Let me open with the starting design, an antibody Fv, and how it sat on its target, a coiled coil domain-containing protein from unclassified Desulfofustis. Both chains are numbered straight through from their first residue, not by an antibody scheme.

Target: MSAKEAYRKEMEVELEVAQVKLKMLRALTASLKLEDGNEHARIIDSAELKVDDMRTRLRKLDRAQGNTWQQVQNGVEEVWAGLQITLNDVHTGFGVK

Starting design: VH: EVQLVESGGGLVQPGGSLRLSCAASGYGSGLYIANWVRQAPGKGLEWVGMIVVHEGLTRYNQKFKDRFTISVDKSKNTLYLQMNSLRAEDTAVYYCARNGIRDFTLAFGYWGQGTLVTVSS VL: DIQMTQSPSSLSASVGDRVTITCRASKTIINQLAWYQQKPGKAPKLLIYSASTLQSGVPSRFSGSGSGTDFTLTISSLQPEDFATYYCQQYYSKAWTFGQGTKVEIK

The predicted pose of the binder on its target:
Amino acid sequence: MSAKEAYRKEMEVELEVAQVKLKMLRALTASLKLEDGNEHARIIDSAELKVDDMRTRLRKLDRAQGNTWQQVQNGVEEVWAGLQITLNDVHTGFGVK
Amino acid sequence: EVQLVESGGGLVQPGGSLRLSCAASGYGSGLYIANWVRQAPGKGLEWVGMIVVHEGLTRYNQKFKDRFTISVDKSKNTLYLQMNSLRAEDTAVYYCARNGIRDFTLAFGYWGQGTLVTVSS
Amino acid sequence: DIQMTQSPSSLSASVGDRVTITCRASKTIINQLAWYQQKPGKAPKLLIYSASTLQSGVPSRFSGSGSGTDFTLTISSLQPEDFATYYCQQYYSKAWTFGQGTKVEIK
Repeated sequence: MSAKEAYRKEMEVELEVAQVKLKMLRALTASLKLEDGNEHARIIDSAELKVDDMRTRLRKLDRAQGNTWQQVQNGVEEVWAGLQITLNDVHTGFGVK
Repeated sequence: EVQLVESGGGLVQPGGSLRLSCAASGYGSGLYIANWVRQAPGKGLEWVGMIVVHEGLTRYNQKFKDRFTISVDKSKNTLYLQMNSLRAEDTAVYYCARNGIRDFTLAFGYWGQGTLVTVSS
Repeated sequence: DIQMTQSPSSLSASVGDRVTITCRASKTIINQLAWYQQKPGKAPKLLIYSASTLQSGVPSRFSGSGSGTDFTLTISSLQPEDFATYYCQQYYSKAWTFGQGTKVEIK
């Protein structure tokens, strides 16, 4: 397995984990009628857009030739960084479960 | 390996200004989510603020919000801290720190060795 | 802001001792907690993140536990190189904060 393919598979696993988490958080927002429910929904929407952006960039990774895949990798990691912050922000609204 | 090197510290009078730099280098050295943390002599660690580099989102410890500004030059892979209206209590070693992107954590996996700022008349 | 309170502020222990440091958050932070080690004149070093996950390259004698508001760093058998100050840090809120630190001295 090439370094590029290994990286793509690792990131796809992390994205699937993030999507499952977002689905759960959206259900919690709707079910519990949290006081800031509209704000949480907007943050969840933003996170889902970042997941979509990540998938688009991962498809570009598959088509990148030679060392150019590392430039695409940097773009993936930039969006991923934003996604991690956004997911963290959603947590602050739900409290402990 | 990722290396972070701070510079720009020095002696400055109260009310003065100073800009700190943190240059990132090495394999996998993008800044991504970059932080400033300070430590006054003999004291603990204090988070100053951060920037999400791609999005330009900044967050600050409210204690510093009106006096300190975090920015980045992506072309130089360099993080900045602009400090204005400096006070004696701002005397500290200032560290830059970055999260561990590949470890999938927001905790600070990479640190520079710090640059000393002394505010004294 | 979420205040992080460490206990004790300092302790003395012998090589081989089991050392426990606690960290309490003023509000729940779930498991968004890191532990750092700092030796004099050096930058901090990440030991533990997500409350209990050991950073790569950190000796297995270090462990973390807890969730919610109460967290513990444990050194199972203190070594001479573990003489340092230890900090907890929450990264749950939008304003991240450190505990005040715990200085571990070797008797």

The binder lay across target helices. From VH, Tyr32 hydrogen-bonded to the target's Asn74 and Glu77, while Ile33, Met50, Val52 and Leu106 gathered around its Ile85. Charge pairs ringed that greasy patch: VH Glu55 with target Lys50, Arg59 with Asp89, Lys74 with Glu78, and Arg102 with Glu77. VH Phe104 reached toward Glu10, Met11, Glu14 and Trp80. VL added Tyr91, Tyr92 and Trp96 near Ile85, Asn88, His91 and Thr92.

Nothing here was measured: the structures were modelled, and every verdict on binding came from a score computed on the predicted interface. Each variant was compared with the best design so far, which I'll call the template.

## VH E55Q

The first swap was E55Q, in CDR-H2. Predicted affinity after E55Q stood far below that of the template, which stayed as it was. Glu55 had formed a salt bridge with the target's Lys50; for Gln55 the model settled on no reliable placement. Gln is neutral, so it could not keep that charge pair, which may be part of the reason, though one lost contact hardly accounts for so large a drop.

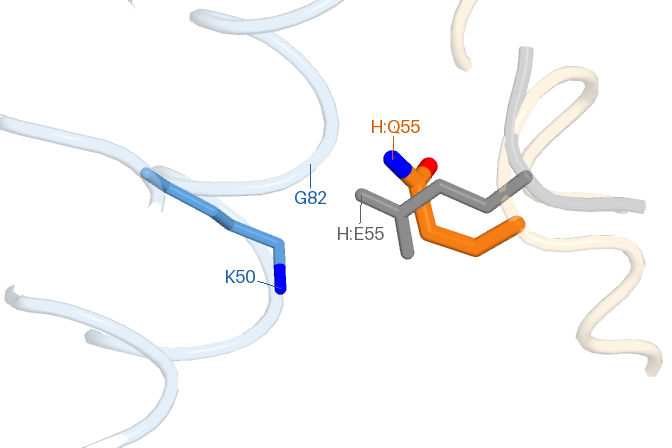
VH E55Q beside the target's Lys50 and Gly82, with the old side chain in gray, the new one in orange and the target's residues in blue. These views use one predicted model apiece and draw its polar contacts as dashes; the text goes by what most predictions agree on, which may be fewer bonds.

## VH L106T

Next came L106T, in CDR-H3. Modelled binding was worse than that of the template, so the swap was dropped. Leu106 had packed against the target's Gln84, Ile85 and Asn88, and Thr106 held no lasting contact. Elsewhere, VH His54 lost its hydrogen bond to Glu78 and Phe104 its packing on Trp80, while Tyr27, Tyr32 and His54 picked up new packing. Thr is smaller and more polar than Leu, so it was probably a poorer partner for Ile85.

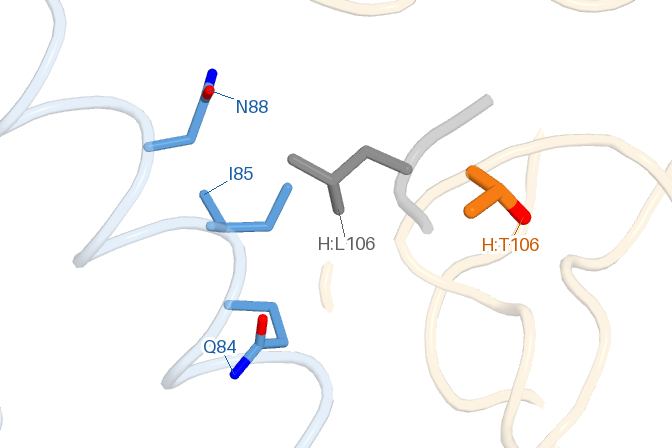
VH L106T with the target's Gln84, Ile85 and Asn88.

## VH Y32V

Y32V changed CDR-H1, within the binding region, and was predicted to disfavor binding strongly. The template stood. Tyr32 had hydrogen-bonded to the target's Asn74 and Glu77 and packed on Glu77 and Glu78. Val32 had no dependable position in the model. Its side chain cannot hydrogen-bond and has no ring, which likely left this polar, acidic stretch without a suitable partner.

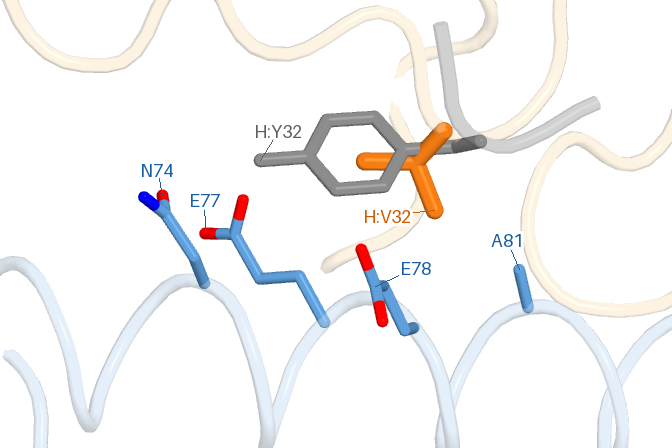
VH Y32V with the target's Asn74, Glu77, Glu78 and Ala81.

## VH D103R

D103R was a swap in CDR-H3. It was predicted to leave the binder a stronger binder of the target, and it was carried forward into a new template. Asp103 had made no lasting contact. Arg103 packed on the target's Glu14, and its backbone hydrogen-bonded to the same residue. Neighboring Phe104 gained packing on Val17, while Arg102 no longer packed on Glu77. Replacing a negative charge with a positive one near an acidic residue plausibly helped.

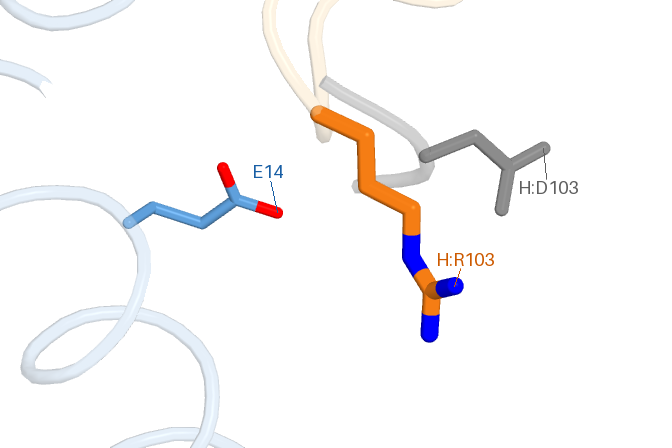
VH D103R near the target's Glu14, with the old binder laid onto the new pose.

## VH F104Y

One residue along came F104Y. Per the model, it probably did not alter affinity, and the template was kept. In that template, Phe104 packed on the target's Val17, Ala18, Lys21, Gln84 and Leu87; Tyr104 had no lasting contact at all. The backbone hydrogen bond from VH Arg103 to Glu14 went too, as did the one from VL Tyr92 to the backbone of His91. On contacts alone I would have expected a loss, so they don't explain this result.

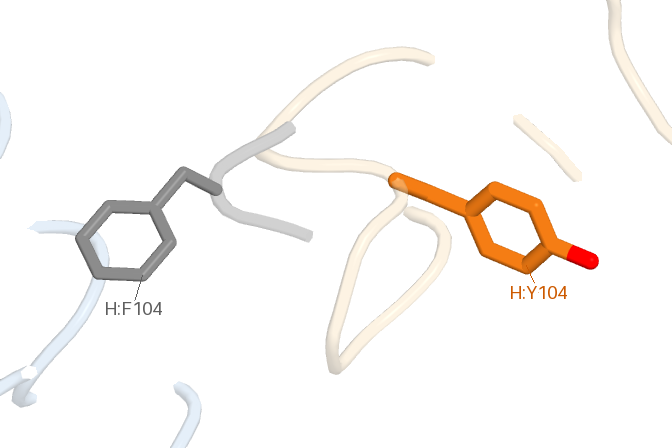
VH F104Y, with the old binder laid onto the new pose and no target residue close enough to draw.

## VL Y92R

Y92R moved us to the light chain, in CDR-L3. For this variant, predicted binding probably persisted unchanged, and the template stayed. Tyr92 had hydrogen-bonded to the backbone of the target's His91 and packed on His91 and Thr92, with its own backbone bonded to Asn88. Arg92 kept all of that and added hydrogen bonds to His91 and Thr92. Meanwhile VH Phe104 lost packing on Val17 and Ala18, and Arg103 lost its backbone bond to Glu14. Arg is long and polar, so it could plausibly stand in for Tyr here.

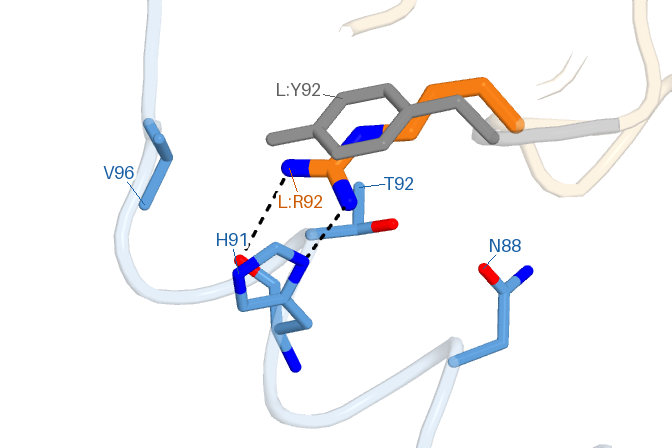
VL Y92R with the target's Asn88, His91, Thr92 and Val96.

## VH F104W

Back in CDR-H3, the swap was F104W. Predicted affinity stood level with that of the template, which was retained. Trp104 still packed on the target's Val17, Ala18, Lys21 and Leu87, exchanged Gln84 for Trp80, and hydrogen-bonded to Glu14. The Arg103 backbone bond to Glu14 disappeared, as did VL Tyr92's bond to the His91 backbone. Trp is another large aromatic, which probably let it fill much the same space.

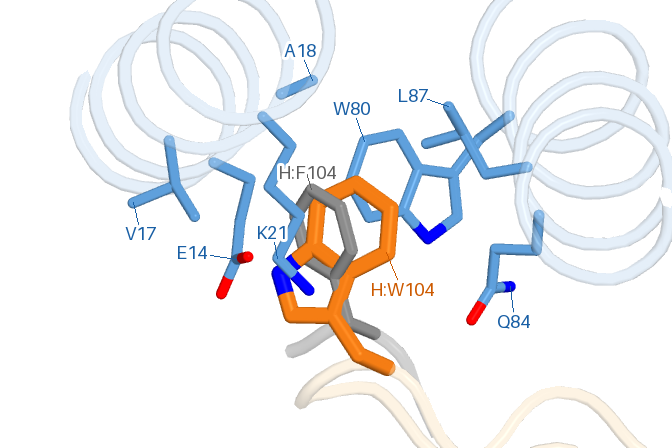
VH F104W with the target's Glu14, Val17, Ala18, Lys21, Trp80, Gln84 and Leu87.

## VH Y27M

Y27M sat at the edge of CDR-H1. Modelled binding was on par with that of the template, and the swap was not kept. Tyr27 had only grazed the target's Trp69, Gln70 and Gln73; Met27 packed on Gln70. A few contacts faded elsewhere, among them VH Phe104 on Lys21 and both VL hydrogen bonds from Tyr91 and Tyr92. With so little resting on Tyr27, there was probably little to lose at that position.

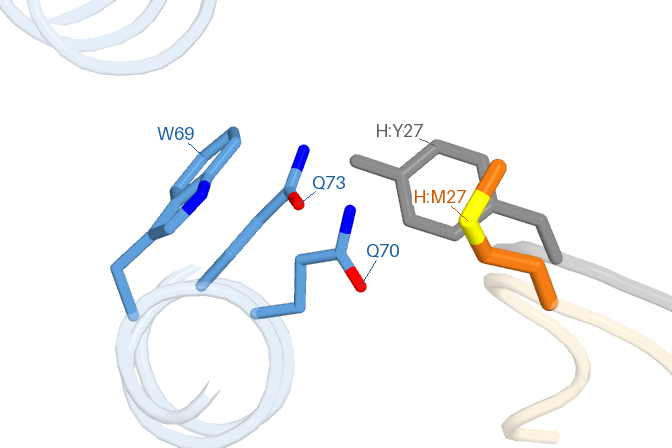
VH Y27M with the target's Trp69, Gln70 and Gln73.

## VH I101A

I101A trimmed a side chain in CDR-H3. It was predicted to have a neutral influence on binding, and the template remained. Ile101 had packed on the target's Glu77 and Trp80, with a backbone hydrogen bond to Trp80. Ala101 merely grazed Glu77. VH Arg102 gained packing on Tyr7, but Phe104 lost Lys21 and Leu87, and Arg103 lost its backbone bond to Glu14. The contacts suggest a cost that the prediction did not show.

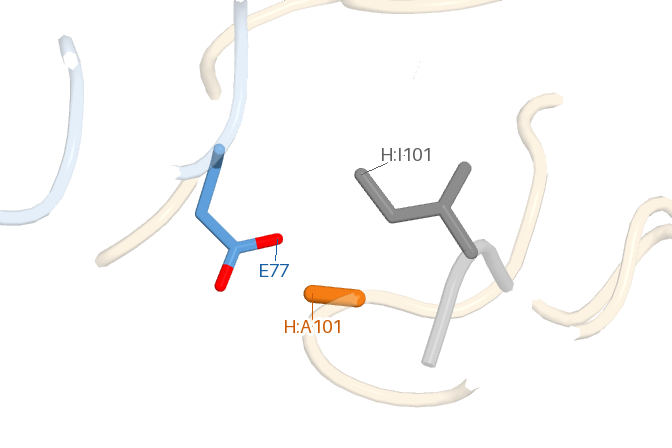
VH I101A near the target's Glu77, with the old binder laid onto the new pose.

## VH G30S

G30S put a small polar side chain into CDR-H1. Swapping it in was predicted to leave an equally good binder, so the template stood. Gly30 had made no lasting contact, whereas Ser30 hydrogen-bonded to the target's Asn74. Against that, the backbone bond from VH Arg103 to Glu14 was lost. One polar contact may simply have offset the other.

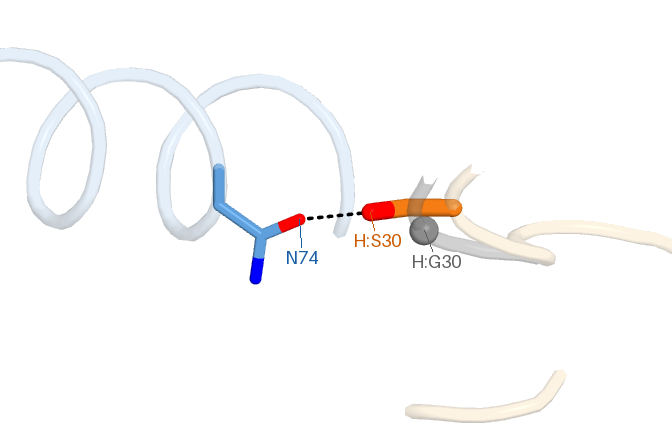
VH G30S with the target's Asn74.

## VH L106E

L106E returned to the CDR-H3 position tried earlier as Thr. Per the model, it probably lowered affinity, and by a large margin; the template was unchanged. Leu106 had packed on the target's Ile85 and Asn88, and Glu106 held neither. VH Arg102 gained contacts with Tyr7 and Trp80, while Phe104 lost Val17 and Ala18. A charged side chain is a poor match for greasy Ile85, which fits the result for Thr as well.

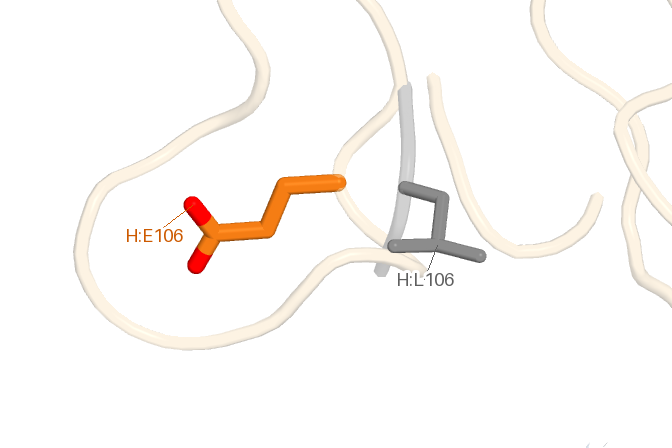
VH L106E, with the old binder laid onto the new pose and no target residue close enough to draw.

## VH G100M

G100M was next, also in CDR-H3. For this variant, predicted binding probably improved, and the swap joined D103R in a new template. Neither Gly100 nor Met100 made lasting contact with the target. The one recorded change was that VH Phe104 now packed on Glu14 too. That is thin evidence for a mechanism, so I'd leave the cause open.

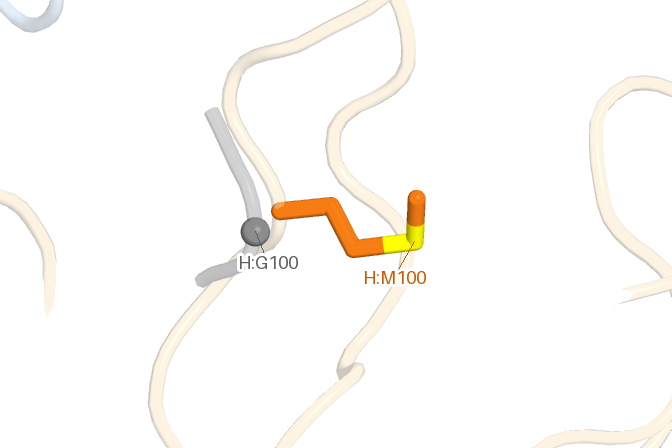
VH G100M, with no target residue close enough to draw.

## VH E55Y

E55Y revisited the CDR-H2 position that had faced the target's Lys50. Predicted affinity stood level with that of the template, which was kept. The salt bridge was gone, but Tyr55 packed on Lys50 and Gly82, and VL Ile30 gained packing on Lys97. A large ring can make up in packing what it lacks in charge. Gln, tried on the original design, brought neither the charge nor the ring.

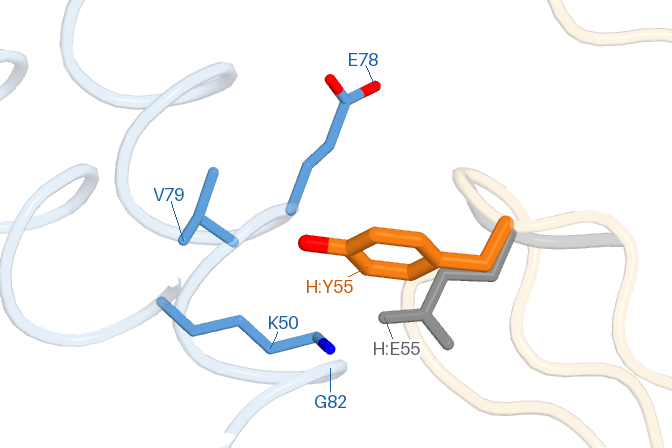
VH E55Y with the target's Lys50, Glu78, Val79 and Gly82.

## VH I101W

I101W enlarged the side chain that Ala had trimmed. Modelled binding was worse than that of the template, so the swap was left behind. Trp101 kept the backbone bond to the target's Trp80 and the packing there, and added a hydrogen bond to Glu77, but lost Ala81. VH Arg103 gained a salt bridge with Glu14, while Phe104 stopped packing on it. Trp is much bulkier than Ile, and the space probably suited it poorly.

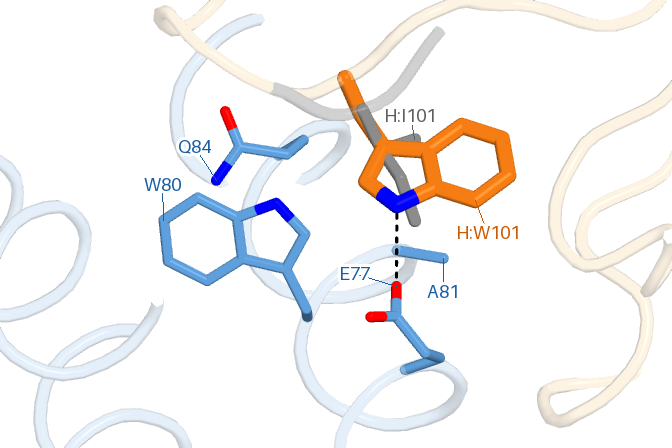
VH I101W with the target's Glu77, Trp80, Ala81 and Gln84.

## VH Y32K

Y32K brought a positive charge to CDR-H1, facing acidic residues. It was nonetheless predicted to disfavor binding, and the template held. Lys32 formed a salt bridge with the target's Glu77 and still packed on Glu77 and Glu78, but Tyr32's hydrogen bond to Asn74 was lost. Like Val, Lys has no aromatic ring, and charge alone probably did not replace what Tyr offered.

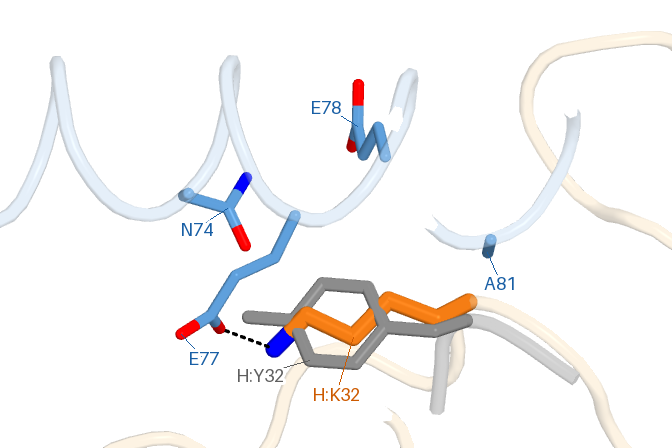
VH Y32K with the target's Asn74, Glu77, Glu78 and Ala81.

## VL Y92F

Y92F removed only a hydroxyl from CDR-L3. It was predicted to leave an equally good binder, and the template was unchanged. Phe92 kept its backbone bond to the target's Asn88 and its packing on Thr92, but lost the hydrogen bond to the His91 backbone and the packing on His91. Since Arg was also tolerated here, the side chain's exact character probably matters little.

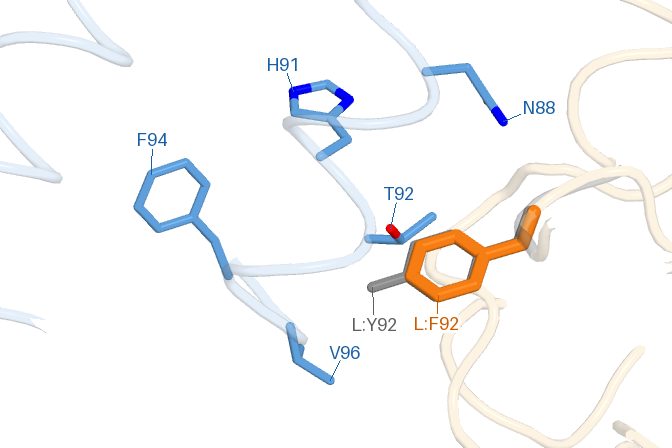
VL Y92F with the target's Asn88, His91, Thr92, Phe94 and Val96.

## VH H54N

H54N was a swap in CDR-H2. Per the model, it probably did not alter affinity, and it was not carried forward. His54 had hydrogen-bonded to the target's Glu78 and packed on it; Asn54 kept only the packing. VL Tyr92 gained a hydrogen bond to the backbone of Thr92 and lost its packing on His91. Asn is polar too, which may be enough beside Glu78.

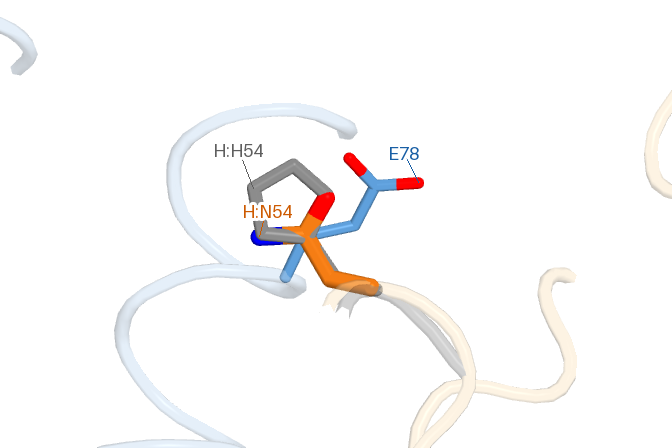
VH H54N with the target's Glu78.

## VH I33V

I33V shortened a greasy side chain in CDR-H1. For this variant, predicted binding probably persisted unchanged, and the template stayed. Val33 packed on the target's Ala81 and Ile85 just as Ile33 had, though VH Phe104 lost its packing on Glu14. Both side chains are hydrophobic and similar in size, which likely explains the tie.

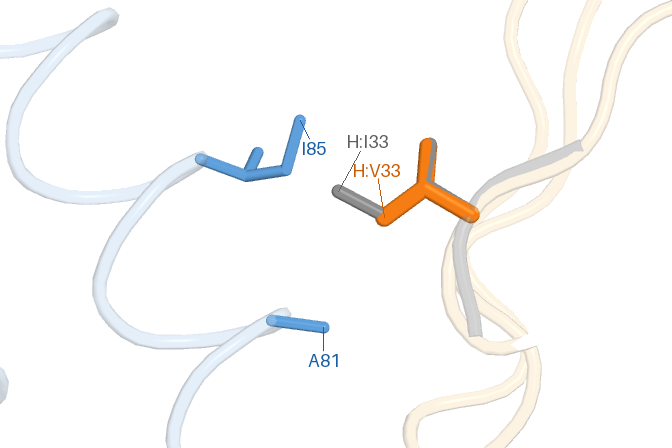
VH I33V with the target's Ala81 and Ile85.

## Where the design ended up

That was the last variant. The best design overall was the starting Fv with two VH swaps, D103R and G100M, and it was predicted to bind far better than the start.

Final design: VH: EVQLVESGGGLVQPGGSLRLSCAASGYGSGLYIANWVRQAPGKGLEWVGMIVVHEGLTRYNQKFKDRFTISVDKSKNTLYLQMNSLRAEDTAVYYCARNMIRRFTLAFGYWGQGTLVTVSS VL: DIQMTQSPSSLSASVGDRVTITCRASKTIINQLAWYQQKPGKAPKLLIYSASTLQSGVPSRFSGSGSGTDFTLTISSLQPEDFATYYCQQYYSKAWTFGQGTKVEIK

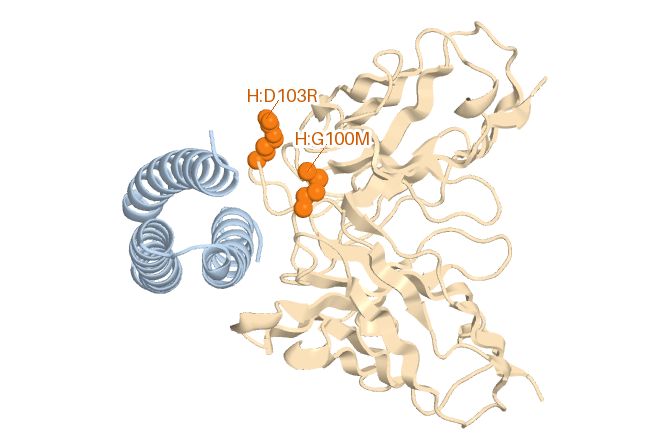
The whole final complex, with the target in pale blue, the binder in pale orange, and the side chains that differ from the start as orange spheres.

## What this target wants from a binder

The predictions favored a greasy center with polar and charged contacts around it. VH Leu106 carried much of that center against the target's Ile85: keep it hydrophobic, since polar Thr cost binding and charged Glu cost far more. Ile or Val served equally at VH 33.

VH 32 favored Tyr beside Asn74, Glu77 and Glu78; neither a plain greasy side chain nor a positive charge replaced it. At VH 55, facing Lys50, Glu and Tyr both held up, while Gln did badly, though on an earlier template. At VH 101, Ile and Ala were tolerated and bulky Trp was not.

Near Glu14, Arg at VH 103 was favored over Asp, so avoid negative charge there. Met at VH 100 helped for reasons the contacts leave unclear. VH 104 accepted Phe, Tyr or Trp, all aromatic; nothing else was tried. VH 27, 30 and 54 and VL 92 tolerated the swaps tested, which makes them reasonable places to vary. The salt bridges from VH Arg59, Lys74 and Arg102 were never tested, so their importance remains a guess.